# Designing a minibinder against the TFIIS central domain

This site on the central domain of rat transcription elongation factor A protein 2 (TFIIS) sets a small hydrophobic patch among long, mostly positively charged side chains. A binder has to cover the nonpolar surface while accommodating charged groups that are costly to take out of water.

Target sequence: VRNKCREMLTLALQTDHDHVAVGVSCEHLSSQIEECIFLDVGNTDMKYKNRVRSRISNLKDAKNPGLRRNVLCGAITPQQIAVMTSEEMASDELKEIRKAMTKEAIREHQMARTGGT

Starting minibinder, 94 residues: LRAVRRRILRIGLREARRVGLEIALKKNSEDKAKLSDSLKAIVIKRAKRLAKRKLKKVPGVSKSDKRTLLTFIEVTIEFFVAFDLEDYLSQVLN

Predicted starting complex, target first:
């Protein structure tokens, strides 16, 4: 079961040949992702299989190439992608929302708290 | 799009079951429900081909949406054949 899931994850990472420019070992990366999923779930039953299937489908999704590219370049670690929710893996639109939220948090830190939250 | 996804997936999984059973019944072995990796690949290829053909005929869905739906459907078929098909065949044959 685990070897088959690693093979399928490797192919997902190689979608549209995005891995070529990065020069990463997709086999090694897929093994890390699968191991993180296995350690989180603890077995290879339905929850594990659903998690692996979800990651494969999202990594291959042509509407969200950013997810795959971020995993390939290391911006999203195997530990992160293994436990991300469907919303967290979501489109570039949510990435823009997250960027705005991050900028606001940095601004609050720099300006010191004024008692308003 | 959820309705289209469900409809095409149902067609693909039905084809996977149909082809899997056809192959299993032709086997000359003690456990007809067990399929080799090469036989599973045949089932996957046939099921994906039918699902893709049926999805192409669906009106009112953009080319981009069809690609996303096909990705989901193909991965789901691959998982069913890899992990669930043999249990189905055992249930039907026994």
């Amino acid at each position: 079961v685990r070897n088959k899931c690693r093979e399928m994850l490797t192919l997902a990472l190689q979608t549209d040949h995005d891995h070529v420019a990065v020069g990463v070992s997709c086999e090694h990366l897929s093994s890390q992702i699968e191991e993180c999923i296995f350690l989180d779930v603890g077995n290879t039953d339905m929850k594990y299989k659903n998690r692996v299937r979800s990651r494969i489908s999202n990594l291959k999704d042509a509407k969200n190439p950013g997810l795959r590219r971020n995993v390939l370049c290391g911006a999203i670690t195997p530990q992160q992608i293994a436990v991300m929710t469907s919303e967290e893996m979501a489109s570039d639109e949510l990435k823009e929302i997250r960027k705005a939220m991050t900028k606001e948090a940095i601004r609050e830190h720099q300006m010191a708290r004024t008692g308003g939250t | 799009l959820r309705a289209v996804r469900r409809r095409i997936l149902r067609i693909g999984l039905r084809e996977a079951r149909r082809v899997g059973l056809e192959i299993a019944l032709k086997k000359n072995s003690e456990d007809k429900a067990k399929l080799s990796d090469s036989l599973k690949a045949i089932v996957i290829k046939r099921a994906k081909r039918l699902a893709k053909r049926k999805l192409k005929k669906v009106p009112g869905v953009s080319k981009s949406d069809k690609r996303t739906l096909l990705t989901f459907i193909e991965v789901t078929i691959e998982f069913f054949v890899a992990f669930d098909l043999e249990d189905y065949l055992s249930q039907v044959l026994n």

All structures and binding effects described here come from a computational model, and none is measured.

The starting binder meets the target through helix 3. Its F79 lies against target M8, K49, V52, R53 and I56, and its F83 against target V1, K4, C5 and K49. Binder T71, V75 and E78 touch target K60, I56 and M8, respectively. Earlier in the helix, binder D65 forms a salt bridge with target K63, and binder T68 a hydrogen bond with target D61.

Each step changes the template, meaning the best design so far, and is compared with it. Below, target residues are always labelled as such, and all others belong to the binder.

## Step 1: T68→E + F79→Y

With T68→E + F79→Y in helix 3, the design comes out behind in the prediction. The model no longer places the binder reliably. Glutamate may repel target D61, the threonine's former partner, and tyrosine may push a hydroxyl into the nonpolar patch, but the effects cannot be separated. The template stays.

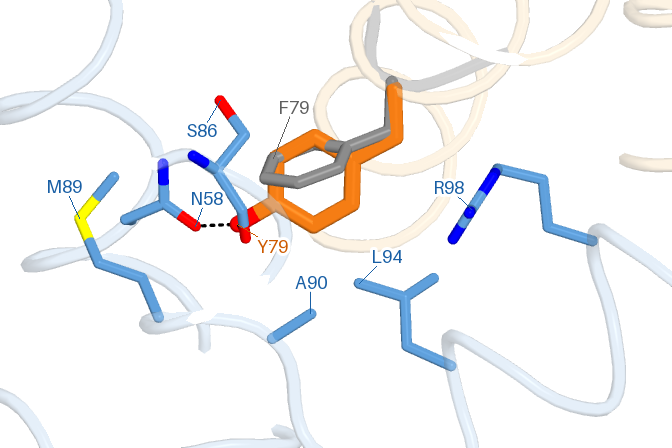
F79→Y with the old binder overlaid on the new pose, showing the old side chain in gray, the new in orange, and target residues including M89, L94 and R98 in blue. Here and below, any dashes link polar atoms that lie close in one sampled model; the text counts only contacts that most of the models share.

## Step 2: D37→E + A82→H

D37→E in helix 2 and A82→H in helix 3 make the modelled interaction slightly stronger. D37 has no lasting contact, whereas glutamate, one methylene longer, reaches target K4 to form a salt bridge. H82 rests against the same lysine, which alanine only grazes. Either contact could contribute, and both changes enter the template.

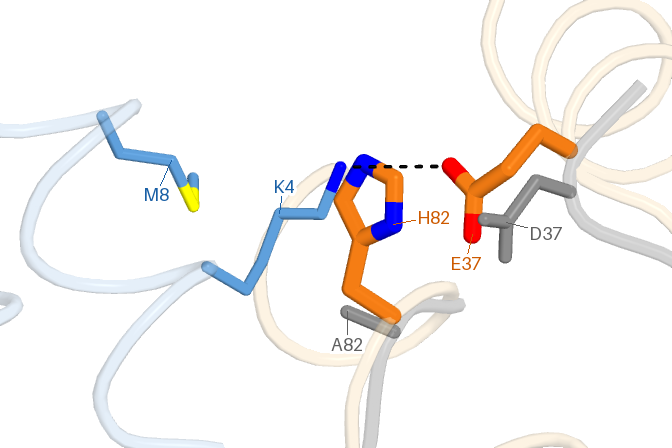
D37→E + A82→H beside target K4 and M8.

## Step 3: V75→T + H82→A

The helix 3 pair V75→T + H82→A is less likely to bind, by the model. In the template, V75 lies against target R53 and I56, and H82 against target K4; the variant has no dependable placement. A hydroxyl in a nonpolar contact could be responsible, as could the missing ring. Neither change is kept.

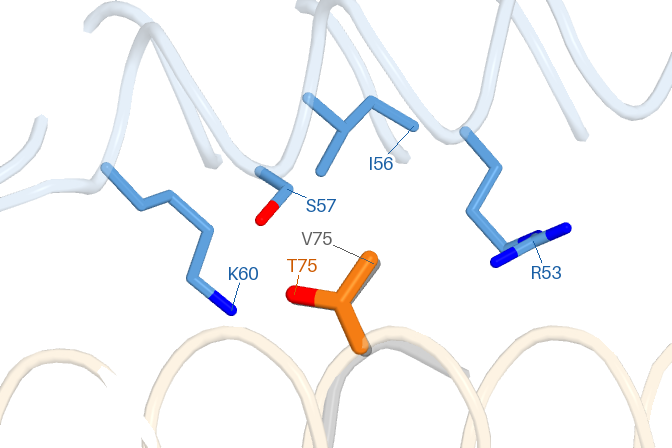
V75→T with target R53, I56, S57 and K60.

## Step 4: T68→Q + T76→E

T68→Q + T76→E, both in helix 3, leaves the prediction about level. T68 now only brushes target D61 and K63, while glutamine contacts both and hydrogen-bonds to the aspartate. E76 keeps threonine's contact with target R53 and adds a salt bridge, and R67 gains contacts with target D16 and A62. The cost of ordering and desolvating flexible side chains may offset these gains. The template is unchanged.

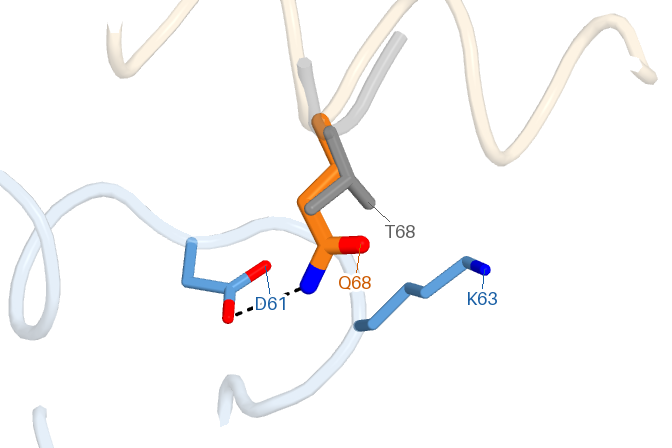
T68→Q beside target D61 and K63.

## Step 5: T68→K + F83→E

After T68→K + F83→E in helix 3, the modelled interaction gets much weaker, and the pair is dropped. No reliable complex emerges. F83 normally covers target V1, K4, C5 and K49, and a carboxylate is probably a poor substitute for its ring, even with lysines nearby. K68 may also repel target K63.

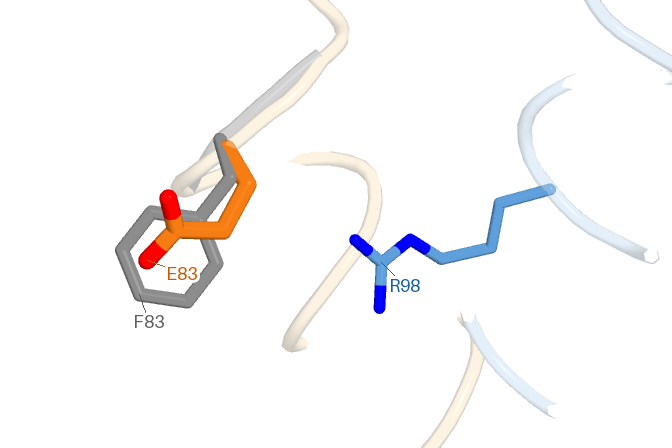
F83→E with target R98, the old binder overlaid on the new pose.

## Step 6: T71→Q + F79→S

T71→Q + F79→S puts the design far behind in the prediction, with its position on the target uncertain. Serine is too small to fill the space F79 occupies among target C5, M8, K49, V52, R53 and I56, a plausible cause. Further back on helix 3, glutamine could also disturb the contact between T71 and target K60. The template stands.

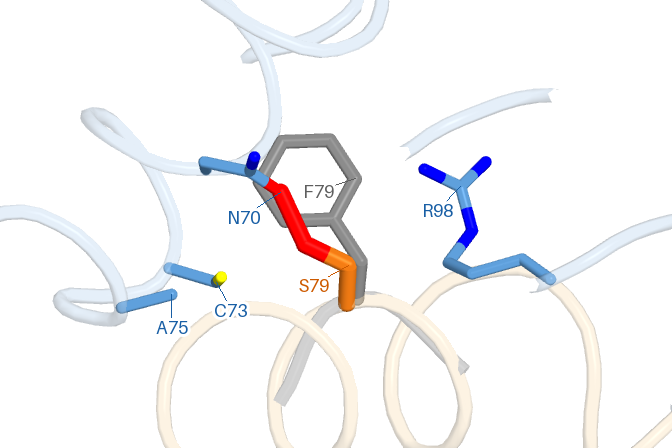
F79→S with target N70, C73, A75 and R98, the old binder overlaid on the new pose.

## Step 7: E78→Y + H82→L

A binder carrying E78→Y + H82→L is much less likely to bind, by the model, and is set aside. The original residues sit one turn apart on helix 3, touching target M8 and K4, respectively. Their replacements are more hydrophobic and remove a negative charge near a basic surface. Shape or charge may matter, but there is no trustworthy pose to distinguish them.

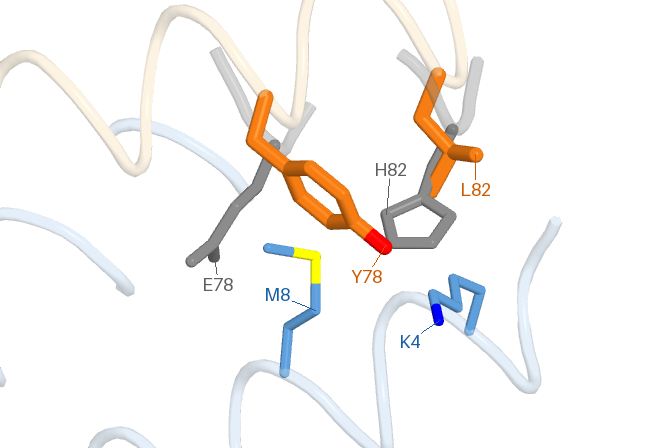
E78→Y + H82→L beside target K4 and M8.

## Step 8: R7→M

R7→M in helix 1 makes no appreciable difference to the prediction and is not adopted. Neither side chain holds a contact with the target. Elsewhere, E78 gains a salt bridge with target K60 and H82 reaches target M8, while F83 loses target K49, with no evident net effect.

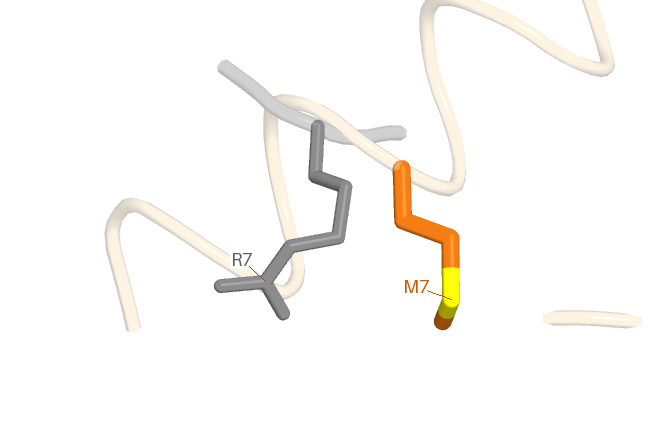
R7→M, with no target residue near enough to draw.

## Step 9: E78→W + H82→W

With E78→W + H82→W, the modelled interaction becomes far weaker. The template's contacts with target M8 and K4 give way to an unsettled arrangement. Two indole rings on adjacent turns may be too bulky for helix 3 to seat properly, and the charge of E78 is again lost. Both changes are discarded.

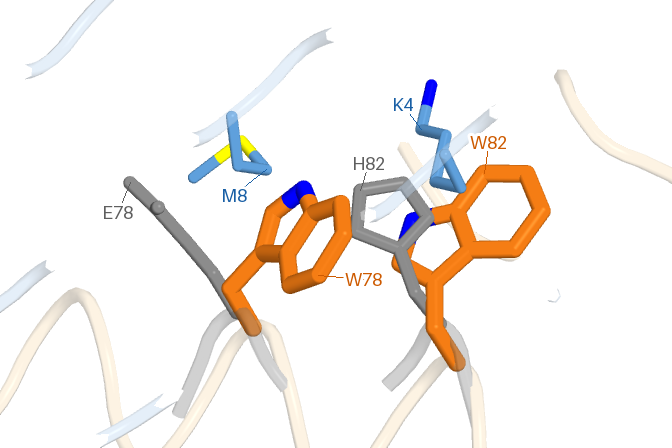
E78→W + H82→W beside target K4 and M8.

## Step 10: T71→S + F83→L

The helix 3 changes T71→S + F83→L come out far behind in the prediction, so the template remains. Although both look conservative, the model cannot dock the variant with confidence. Leucine may lack the breadth of the ring that spans target V1, K4, C5 and K49, while serine removes a methyl group beside target K60. Either loss could matter.

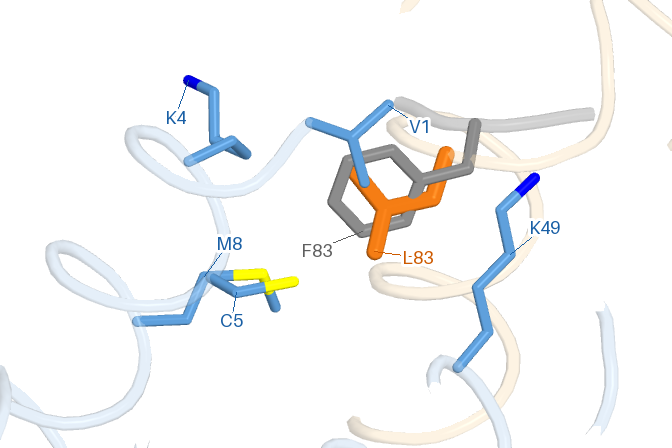
F83→L among target V1, K4, C5, M8 and K49.

## Step 11: T68→S

T68→S alone comes out slightly ahead in the prediction and joins the template. Where threonine only skims target D61 and K63, serine hydrogen-bonds to the first and rests against the second. Q68 also makes that bond in step 4 without a net gain, so the benefit may lie in how easily a small side chain fits against this target loop.

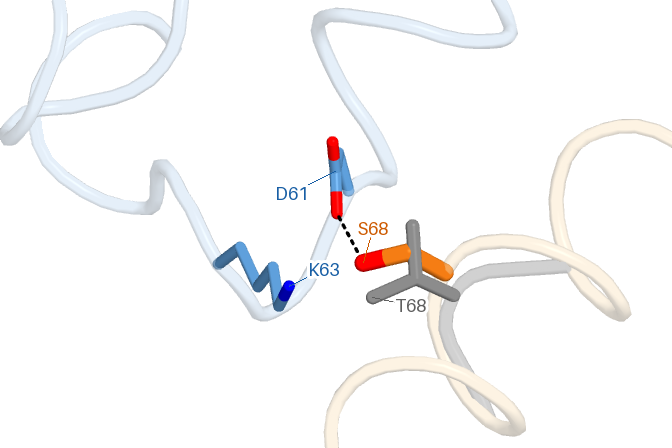
T68→S beside target D61 and K63.

## Step 12: H82→A

H82→A on its own leaves the design about as likely to bind, by the model. Alanine still touches target K4. Small contacts appear with target S57, A62 and K63, while E78 loses target M8. The ring thus seems dispensable, which points tentatively to D37→E for the gain in step 2 and V75→T for the loss in step 3. The template keeps H82.

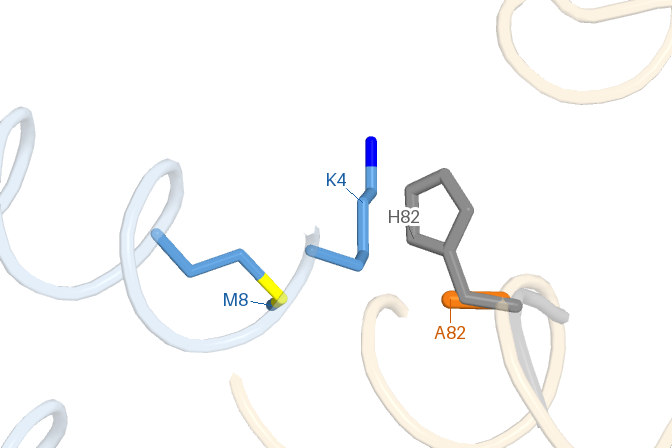
H82→A beside target K4 and M8.

## Step 13: K26→R + S64→A + T76→D

The modelled interaction gets stronger with K26→R + S64→A + T76→D, and all three are carried forward. Position 26 in helix 1 has no lasting target contact, and position 64 in helix 3 only grazes target K63, before and after. D76 turns a packing contact with target R53 into a salt bridge, while F72 settles against target S57 and D61. The bridge is an attractive explanation, but it is not isolated, and E76 forms one in step 4 without a net gain. Aspartate's shorter reach may suit the spacing better.

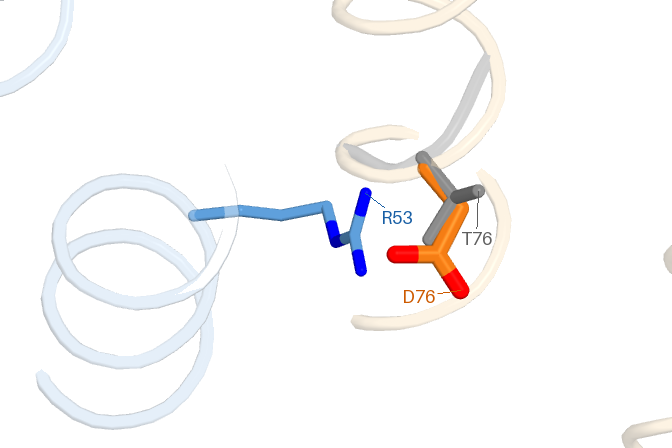
T76→D beside target R53.

## Step 14: H82→E

The prediction holds steady with H82→E. Glutamate keeps the contact with target K4 and adds a salt bridge, while E78 loses target M8. Since E37 already pairs with that lysine, a second acid may have little to add. H82 stays in the template.

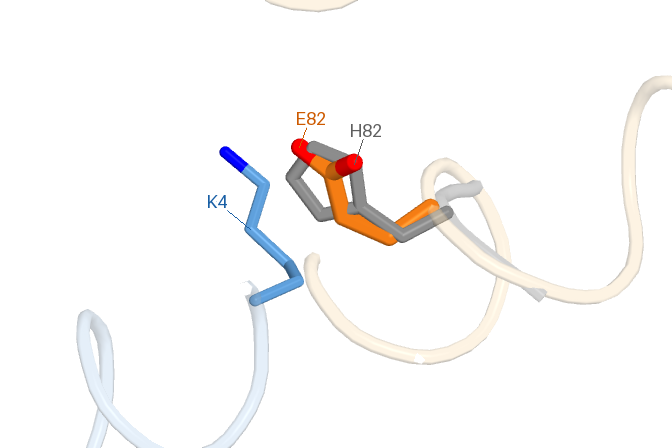
H82→E beside target K4.

## Step 15: K52→R + S90→A

K52→R in helix 2 and S90→A in helix 3 make the design more likely to bind, by the model. Neither position has a lasting target contact before or after, so the contacts do not explain the result. Alanine's preference for helices is one possible indirect factor. Both changes enter the template.

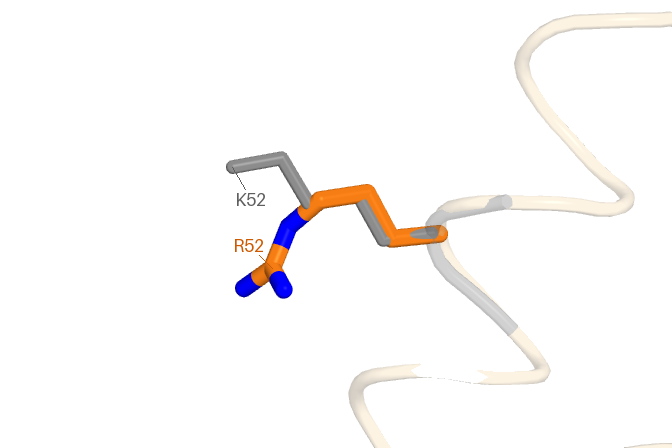
K52→R, with no target residue near enough to draw.

## Step 16: V75→T

V75→T by itself weakens the modelled interaction and is not kept. Threonine touches target I56 just as valine does, and R67 gains a salt bridge with target D16. Because valine and threonine are similar in shape, the likely cost is a hydroxyl replacing a methyl against a nonpolar partner, consistent with step 3.

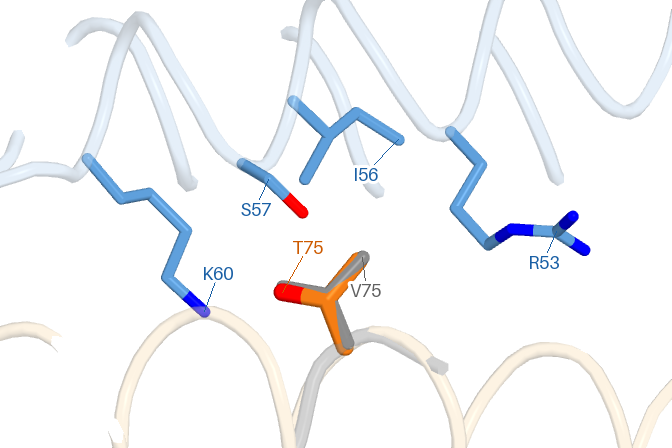
V75→T with target R53, I56, S57 and K60.

## Step 17: F79→W

With F79→W, the design falls far behind in the prediction. Tryptophan retains phenylalanine's partners and adds target C5. Around it, R67, V75 and H82 gain contacts with target D16, S57 and M8, respectively, but E78 loses target M8 and F83 loses target K49. The larger ring may shift helix 3 and spoil the fit of its neighbours. F79 stays.

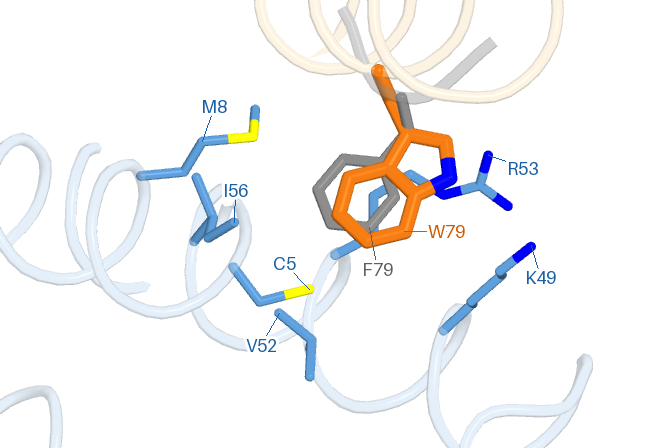
F79→W among target C5, M8, K49, V52, R53 and I56.

## D37→E + A82→H + T68→S + K26→R + S64→A + T76→D + K52→R + S90→A

The best design overall is the template from step 15. It comes out far ahead of the start in the prediction, although the model is only moderately confident of its interface.

Final sequence: LRAVRRRILRIGLREARRVGLEIALRKNSEDKAKLSESLKAIVIKRAKRLARRKLKKVPGVSKADKRSLLTFIEVDIEFFVHFDLEDYLAQVLN

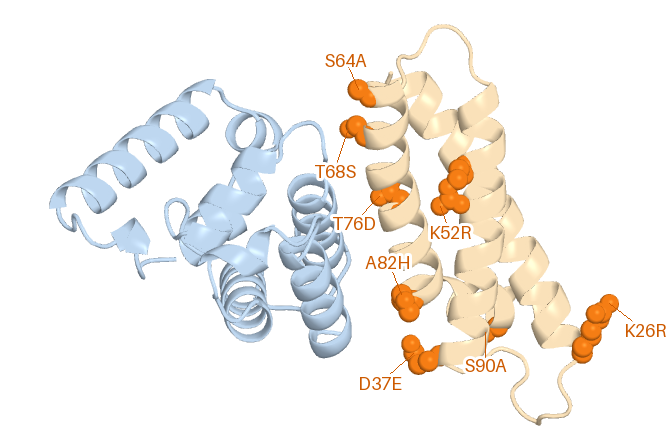
The final complex, with the target in pale blue, the binder in pale orange and side chains that differ from the start as orange spheres.

## What this target wants from a binder

The predictions favor a helix with a closely fitted nonpolar core: valine at 75 against target I56, phenylalanine at 79 in the patch around target M8 and V52, and phenylalanine at 83 by target V1 and C5. Single changes support the choices at 75 and 79, while the case for F83 rests on paired changes.

Around that core, they favor acids facing basic residues, with E37 at target K4, D65 at target K63 and D76 at target R53, though none is tested alone. Position 68 suits a small hydrogen-bonding serine beside target D61. Position 82 accepts alanine, histidine or glutamate about equally.

They disfavor a hydroxyl at 75 and a larger ring at 79. Every pair that replaces either phenylalanine, or puts large hydrophobic residues at both 78 and 82, also comes out behind, so T71 and E78, changed only within those pairs, are safest retained. Extra contacts alone do not reliably strengthen the modelled interaction, and the size and polarity of the core side chains appear to matter more.